The site on this MaoC-like dehydratase from Rhodopseudomonas poses a mixed chemical problem: exposed backbone groups need hydrogen-bond partners, while nonpolar side chains lie close to acidic ones. All the structures and binding outcomes described here are computed predictions, not measurements.

Target sequence: MTLLTFEDFPPGHFGHFGPRRVTREEITAFAAEFDPQPMHLDERAAASSMLKGLSGSGWHLCSIMMRMMYDGYIKNTASLGSPGVNEMRWMAPFRPGDDLTIDVEVVEARVSNSRPDTGIVTFKCYVRNGRGQMLCEMVSPIIIRRREAVANESN

Starting minibinder, 82 residues: QSSVLGNITPEELRARNAPGSEASFRAQHRLAALQLRDSEEELRAGSGLSPEERARIERRIANLRRQIQVLEELIAEARAAQ

Folding the sequences together gives this model.
């Protein structure tokens, strides 16, 4: 099975993935465990909050985005992981019933000086709801093996 | 869970790729082809799939084929413009 390698990620638009429907149940379950602010748990409290209605935790949105990236392209990529997140911006709340989509752009791709059998591909991921409203942007590098390195392991 | 692969229209896919490069279109095409192959195998190996699961996979396959066709057109257009 052929994997995508560093050479498959030229700068520019890369992919569009989703939709992924969000349920009320998952919003409240994530919040109860990880971010139990009342506006993520209780409709009445949420209605009087700055968000004006039940909304999911921003950290839950990041986890959904990560799963959408995995299902979309990372599972087919010779990835060694990521050293971190360069930038994360939450711009609007997500809510029960939203159909989330992501658009993924390659910002930069360079061969790693310290690990020359890999490259560093910097992705920008945009999360939108079903109305096209931007909810979140993330910029993050992924370390991806070069094609020659993957081919050499096959003997 | 909902399908990861969205039902992007040909118009929307073209809009995201304006501007774009032949290299980018080929990378997207390669990913779509891999996902199509995986989805076809999932359907073929699908002992125990519910009717809903089978329908979801079939919609994903149809969507991937549409995306591949648009990407092939974009590749041809990029080659013709050189």
């Amino acid at each position: 099975m052929t994997l995508l390698t560093f050479e498959d990620f030229p700068p520019g638009h890369f992919g569009h993935f989703g939709p992924r429907r969000v349920t009320r149940e998952e919003i409240t379950a994530f919040a109860a465990e990880f971010d139990p602010q009342p506006m993520h748990l209780d409709e009445r409290a949420a209605a009087s909050s700055m968000l004006k209605g039940l909304s999911g935790s921003g950290w839950h949105l990041c986890s959904i985005m990560m799963r959408m990236m995995y299902d979309g392209y990372i599972k087919n990529t010779a990835s060694l992981g990521s050293p971190g997140v360069n930038e994360m911006r939450w711009m609007a709340p997500f809510r029960p019933g939203d159909d989330l989509t992501i658009d993924v752009e390659v910002v930069e791709a360079r061969v790693s000086n310290s690990r020359p059998d890999t490259g560093i591909v910097t992705f920008k991921c945009y999360v939108r709801n079903g109305r096209g409203q931007m909810l979140c942007e993330m910029v993050s590098p992924i370390i991806i093996r070069r094609r020659e390195a993957v081919a050499n392991e096959s003997n | 869970q909902s399908s990861v692969l969205g039902n992007i229209t040909p118009e929307e896919l073209r809009a995201r790729n304006a501007p774009g490069s032949e290299a980018s279109f080929r990378a997207q095409h390669r990913l779509a082809a891999l996902q199509l192959r995986d989805s076809e195998e999932e359907l073929r190996a699908g002992s125990g799939l519910s009717p809903e699961e089978r329908a979801r996979i079939e919609r994903r396959i149809a969507n991937l084929r549409r995306q591949i066709q648009v990407l092939e057109e974009l590749i041809a257009e990029a080659r013709a413009a050189q």

The binder meets the target with its N-terminal loop and first two helices. The starting design is the initial baseline, and mutations always refer to the binder.

Candidate 1, S24F+Q35R, is predicted to bind far worse than the baseline. In helix 2, binder S24 and Q35 hydrogen-bond to the target backbone at H13 and G72, respectively. Phenylalanine has no hydroxyl, and arginine changes both reach and charge. The variant has no reliable pose, so its contacts are unknown, and either mutation could be responsible.

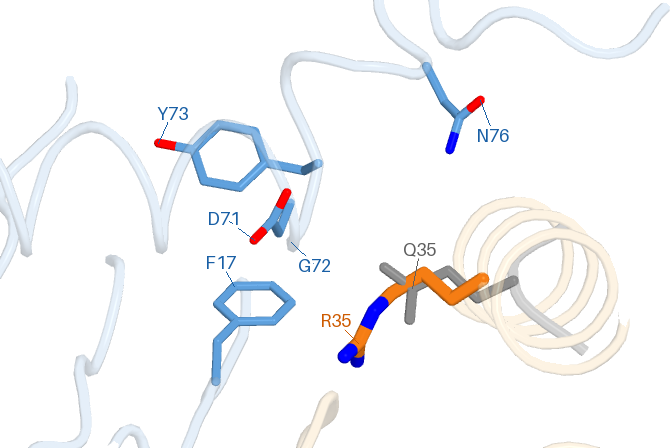
Q35R, with the old side chain in gray, the new one in orange, and target F17, D71, G72, Y73 and N76 in blue. Dashes in these pictures mark polar contacts in a single prediction; the text goes by what most predictions agree on, which may be fewer bonds.

With Q1M+V4L, predicted binding is weaker. Binder Q1 only grazes target R20, whereas V4 pairs its backbone with target G18 and rests against target D71. Leucine can make the same backbone bond, so its shape may be the difficulty, but the variant cannot be placed well enough to tell.

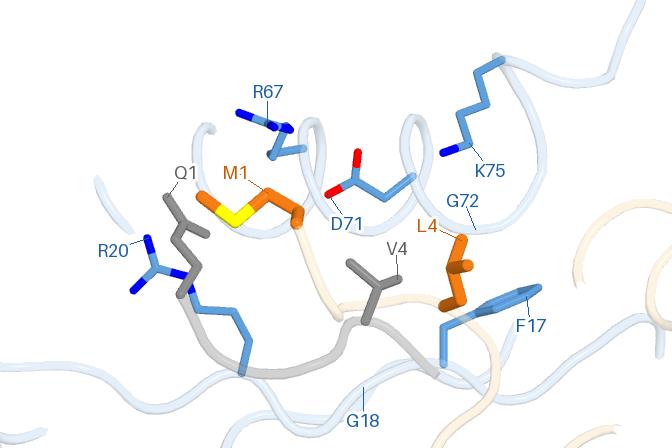
Q1M+V4L near target G18, R20 and D71.

Candidate 3 carries S3Y+S24A and is expected to be a weaker binder. Binder S3 makes only glancing contact with target G18 and P19, and tyrosine adds considerable bulk there. Alanine removes the hydroxyl that bonds to target H13. Either could matter, and the modelled complex is too uncertain to separate them.

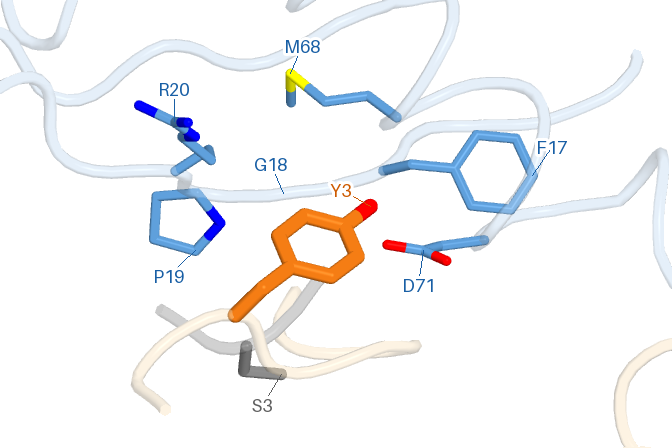
S3Y beside target G18, P19 and R20.

For R16I+Q35K, predicted affinity is much lower. Binder R16, in helix 1, lies against target H13 and H16 and forms a salt bridge with target D103. Isoleucine has neither the charge nor the length for this, and lysine may replace the Q35 amide poorly at target G72. No dependable pose emerges.

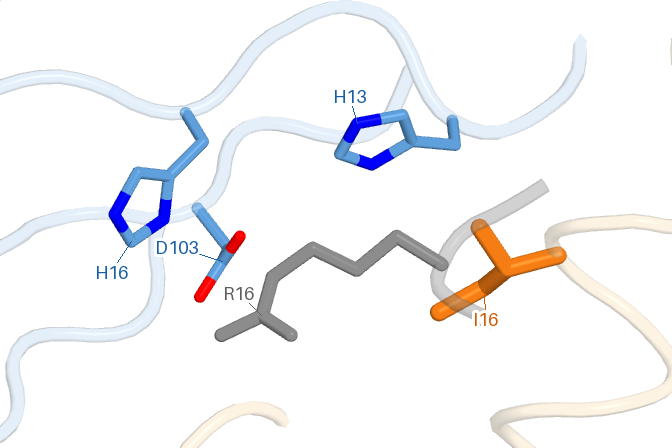
R16I, overlaid on the earlier design's pose, with target H13, H16 and D103.

Candidate 5 is R16S+R30L, and the predicted effect is strongly negative. The pair removes the binder's salt bridges from R16 to target D103 and from R30 to target D8. Losing charge complementarity on both helices is a plausible cause, although the new contacts remain unresolved.

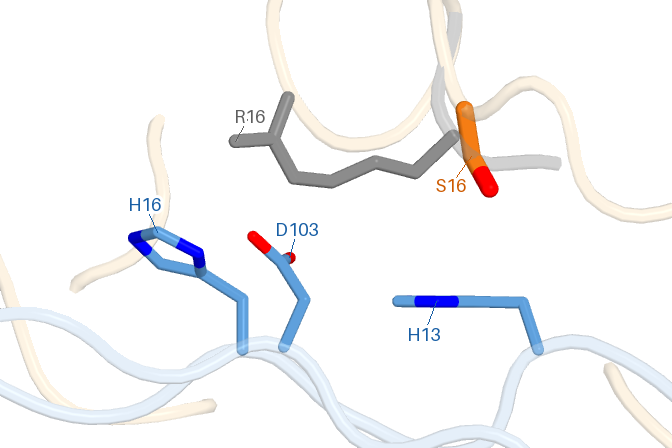
R16S, superimposed on the earlier design's pose, beside target H13, H16 and D103.

R16S+R37H is predicted to bind far worse. Binder R37 scarcely reaches target M1, so it has little contact to lose, while serine at 16 gives up the pairing with target D103. The placement is uncertain, but the recurring losses with different partner mutations suggest that R16 matters.

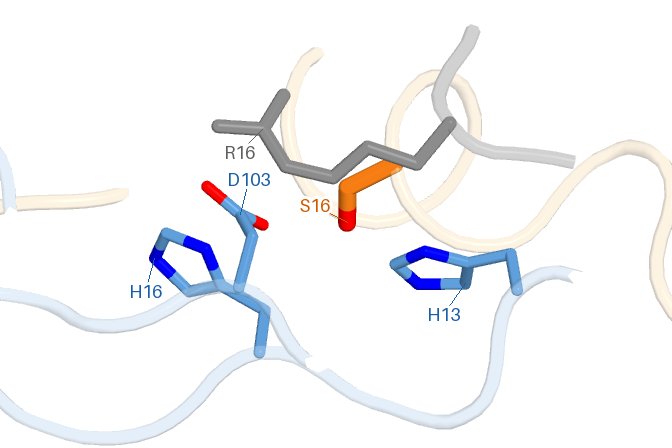
R16S with target H13, H16 and D103.

With A27P+R30Q, predicted binding is essentially unchanged. Binder A27 rests on target P10, whereas proline meets target L4 and D8. Glutamine at 30 exchanges the D8 salt bridge and L4 packing for a hydrogen bond to the backbone of target T2. The pose shifts, bringing binder R59 near the like-charged target R21, and binder V4, A23 and S24 lose their contacts with target D71, P10 and H13. The new contacts may offset these costs. The baseline stays as it is.

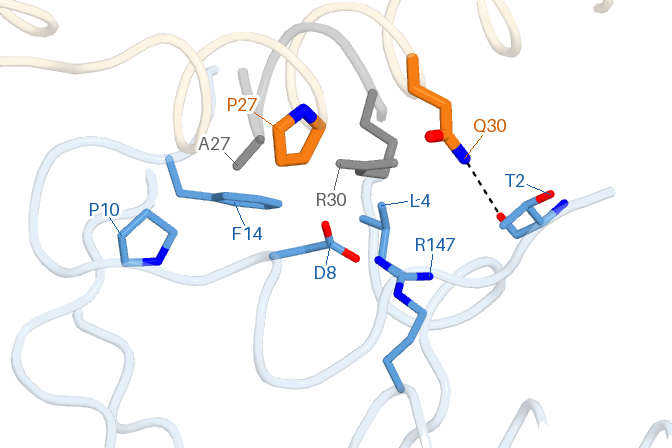
A27P+R30Q among target T2, L4, D8 and P10.

Candidate 8, N17F+A27I, has lower predicted affinity. Binder N17 only brushes target H13, while A27 sits directly against target P10. Branched isoleucine may fit this close approach less easily than alanine or compact proline, but without a trustworthy pose the phenylalanine cannot be ruled out.

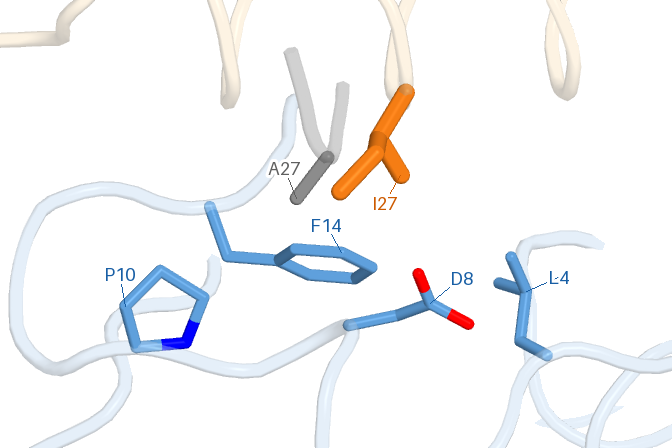
A27I facing target L4, D8, P10 and F14.

For G6S+N7D, predicted binding is much stronger. Before the change, binder G6 pairs its backbone with target G18, and N7 hardly engages. Afterwards, S6 hydrogen-bonds to the backbone of target H16, while D7 makes a backbone bond with target G18 and leans on target P19. The loop appears to match the target's strand edge more fully, and replacing glycine may also reduce the cost of ordering it. Neither mutation is tested alone, and both are carried into the new baseline.

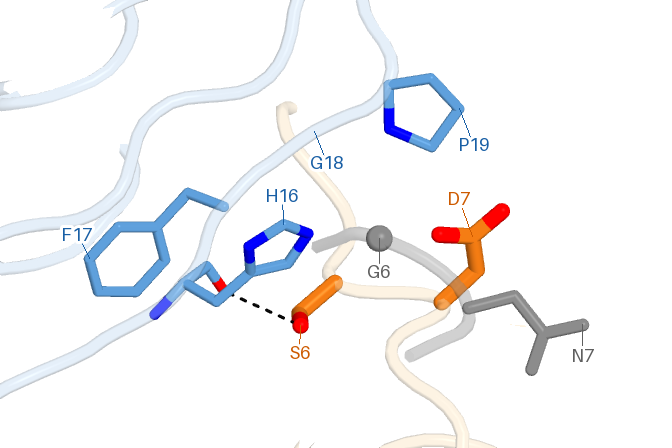
G6S+N7D along target H16, F17, G18 and P19.

Candidate 10, N17Y+R30S, is expected to be a much weaker binder than this baseline. Binder R30 lies against target L4 and forms a salt bridge with target D8. Serine is probably too short for these contacts or for the substitute bond that glutamine makes. Tyrosine also adds bulk near target H13, and the variant's arrangement is unresolved.

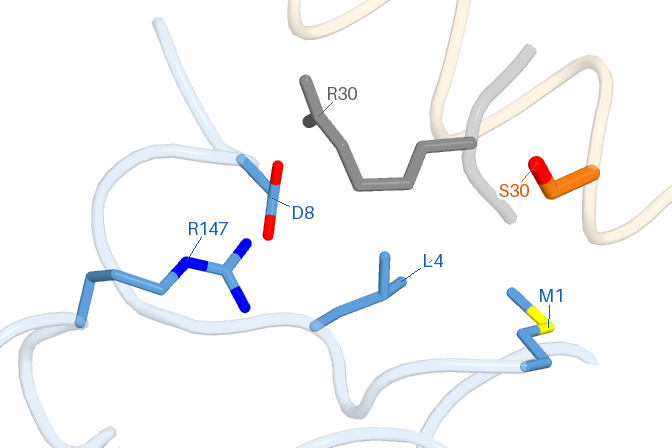
R30S near target M1, L4, D8 and R147.

L5Y+L34I leaves predicted affinity about the same. Binder L5 bonds through its backbone to target G18, whereas tyrosine lies against target K75 and hydrogen-bonds to it. Isoleucine at 34 keeps the packing with target T2 and L4 and adds target N76, but binder D38 loses its hydrogen bond to that asparagine. The exchanges seem to balance, and neither mutation is kept.

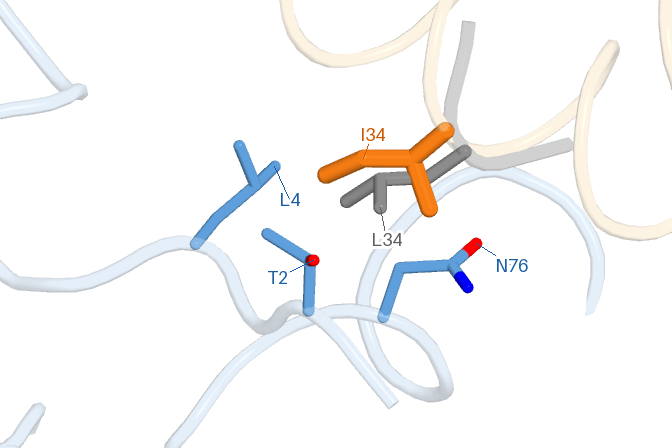
L34I with target T2, L4 and N76.

The predicted effect of L31F+Q35F is strongly negative. Binder L31 sits in a hydrophobic cluster formed by target L4, F14, F17 and Y73, where a rigid ring may be too large. Phenylalanine at 35 also cannot supply the side-chain bond to target G72. With no credible model of the complex, both explanations stay open.

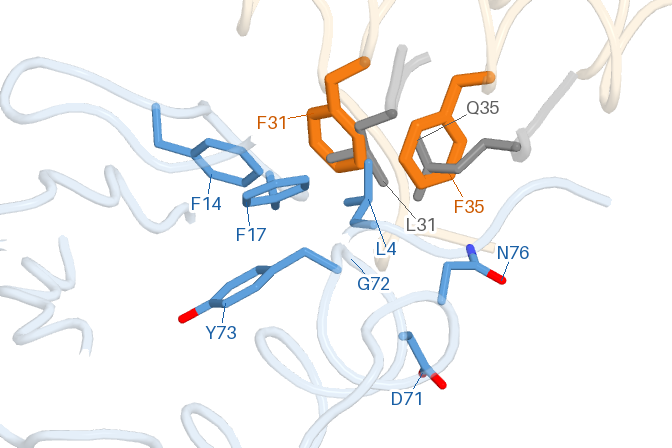
L31F+Q35F among target L4, F14, F17, G72 and Y73.

Candidate 13, S24M+L34V, is predicted to bind much worse. Methionine replaces the small hydroxyl group directed at the backbone of target H13 with a long nonpolar chain. Valine may cover target T2 and L4 less well than leucine or isoleucine does. These inferences rest on the old contacts, since the new ones cannot be assigned.

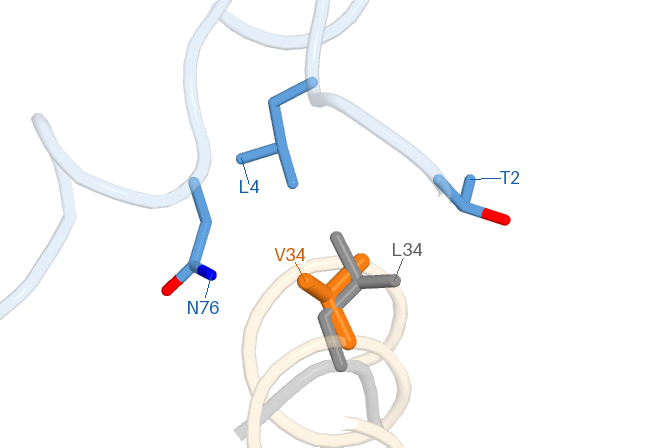
L34V beside target T2, L4 and N76.

With N17S+A23S, predicted affinity is far lower. Binder residue 17 still skims target H13, and residue 23 still rests on target P10. The only contact lost is the packing of binder R16 against target H13, which does not readily explain so large a drop.

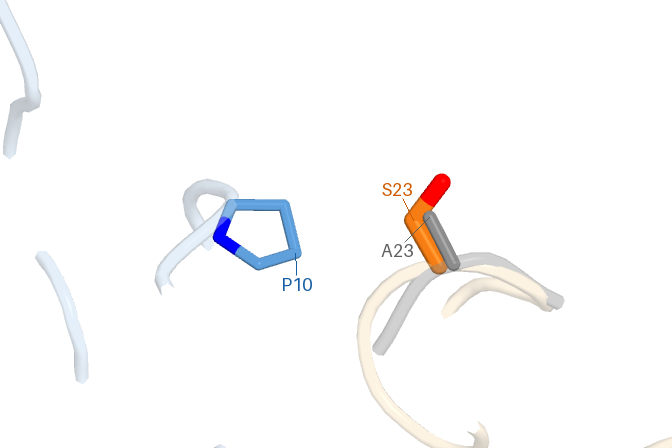
A23S next to target P10.

L5W+R16F gives much weaker predicted binding. In the baseline, binder R16 lies against target H13, hydrogen-bonds to target H16 and pairs with target D103. Phenylalanine could pack there but cannot replace the polar interactions. Tryptophan might also disturb the backbone bond from binder L5 to target G18. The variant has no well-defined placement.

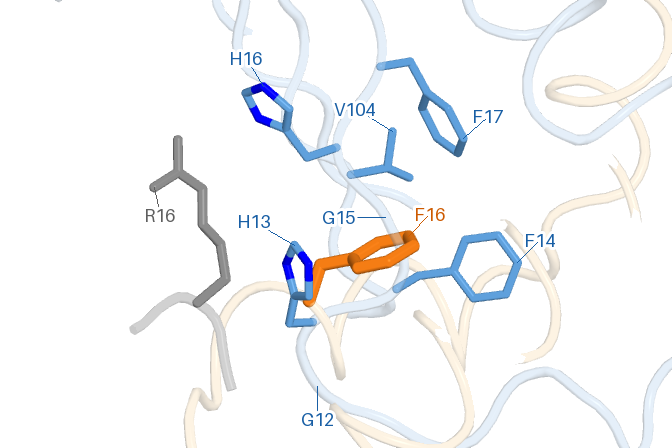
R16F, laid onto the earlier design's pose, near target H13, F14, H16 and V104.

Candidate 16 combines S6N+D38V and is expected to be a far weaker binder. Binder S6 bonds to the backbone of target H16, and D38 to target N76. The latter bond disappears at no net cost in L5Y+L34I, which casts some suspicion on the larger side chain at 6. Valine is also a poor helix former, however, and no reliable pose settles the question.

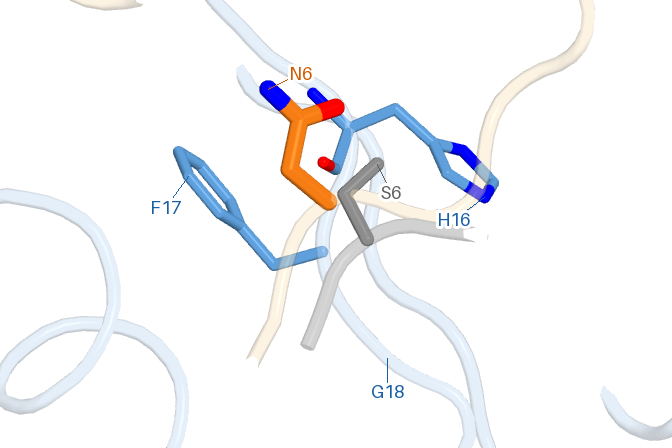
S6N alongside target H16, F17 and G18.

For I8L+A27S, the predicted effect is large and negative. Binder I8 rests on target H16, but leucine finds no consistent contact. Serine at 27 trades packing with target P10 for a bond to the backbone of target D8. Elsewhere, binder Q28 loses its bond to target H13. These losses apparently outweigh binder L31 reaching target N76 and binder R16 no longer lying close to the like-charged target R128.

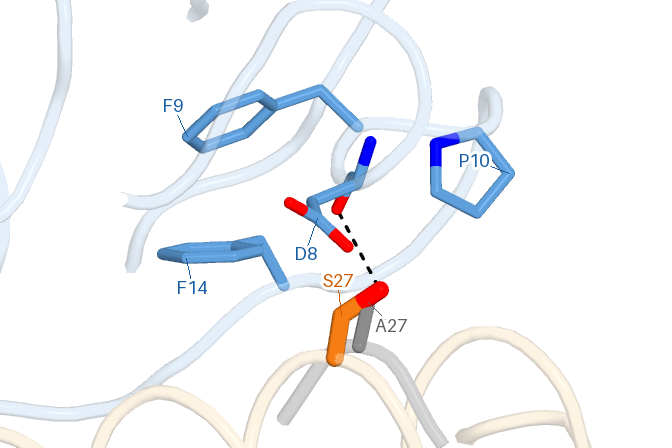
A27S with target D8, F9, P10 and F14.

Candidate 18, V4T+D38N, is predicted to bind better. Binder V4 touches target D71, whereas threonine has no persistent target contact. Asparagine at 38 keeps the hydrogen bond to target N76 while removing a negative charge, which may suit a site rich in acidic residues. The contacts alone do not account for the gain or show which mutation supplies it. Both are carried forward.

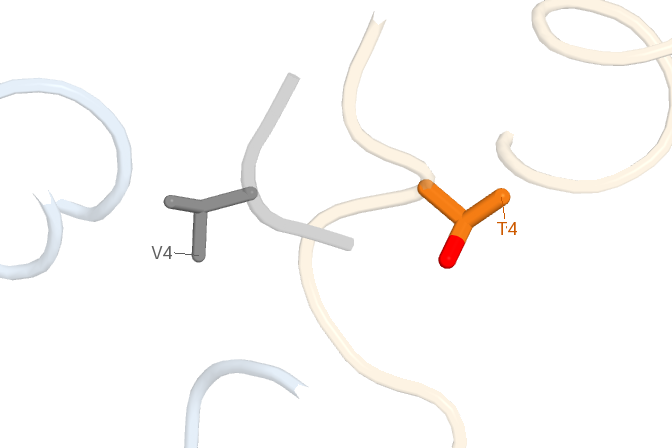
V4T, with the old binder laid onto the new pose and no target residue near enough to draw.

The best design overall is the start plus V4T+G6S+N7D+D38N. Its predicted binding is much stronger than that of the starting design, and its interface is modelled with confidence.

Final sequence: QSSTLSDITPEELRARNAPGSEASFRAQHRLAALQLRNSEEELRAGSGLSPEERARIERRIANLRRQIQVLEELIAEARAAQ

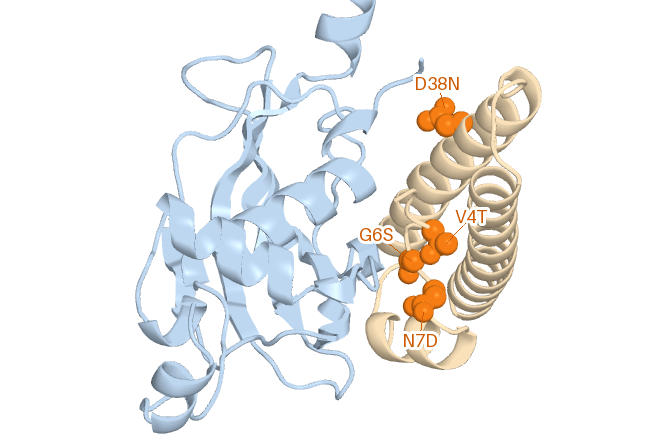
The whole final complex, with the target in pale blue, the binder in pale orange and the side chains that differ from the start as orange spheres.

The predictions favor a binder whose N-terminal loop hydrogen-bonds along the target backbone at H16 and G18, using positions 5 to 7. Binder S6 and D7 together give the largest predicted gain, with I8 alongside to cover target H16. In helix 1, they favor a long, positive side chain at 16 to pair with target D103. Every candidate that replaces this arginine is predicted to bind much worse, although each also carries a second mutation.

Along helix 2, the favored pattern is compact nonpolar residues at 23 and 27 near target P10, leucine at 31 in the hydrophobic cluster, and leucine or isoleucine at 34. Around these, binder S24, Q28 and Q35 supply hydrogen bonds to the target backbone. Position 30 appears to need a long polar side chain, either arginine or, together with P27, glutamine. A neutral amide at 38, facing target N76, is favored in combination with binder T4.

The predictions argue against combinations that put bulky or nonpolar groups in place of these hydrogen-bonding residues, introduce positive charge at 35, enlarge L31 to an aromatic ring, or place serine against target P10. Because all mutations are tested in pairs, each preference at a single position remains an inference.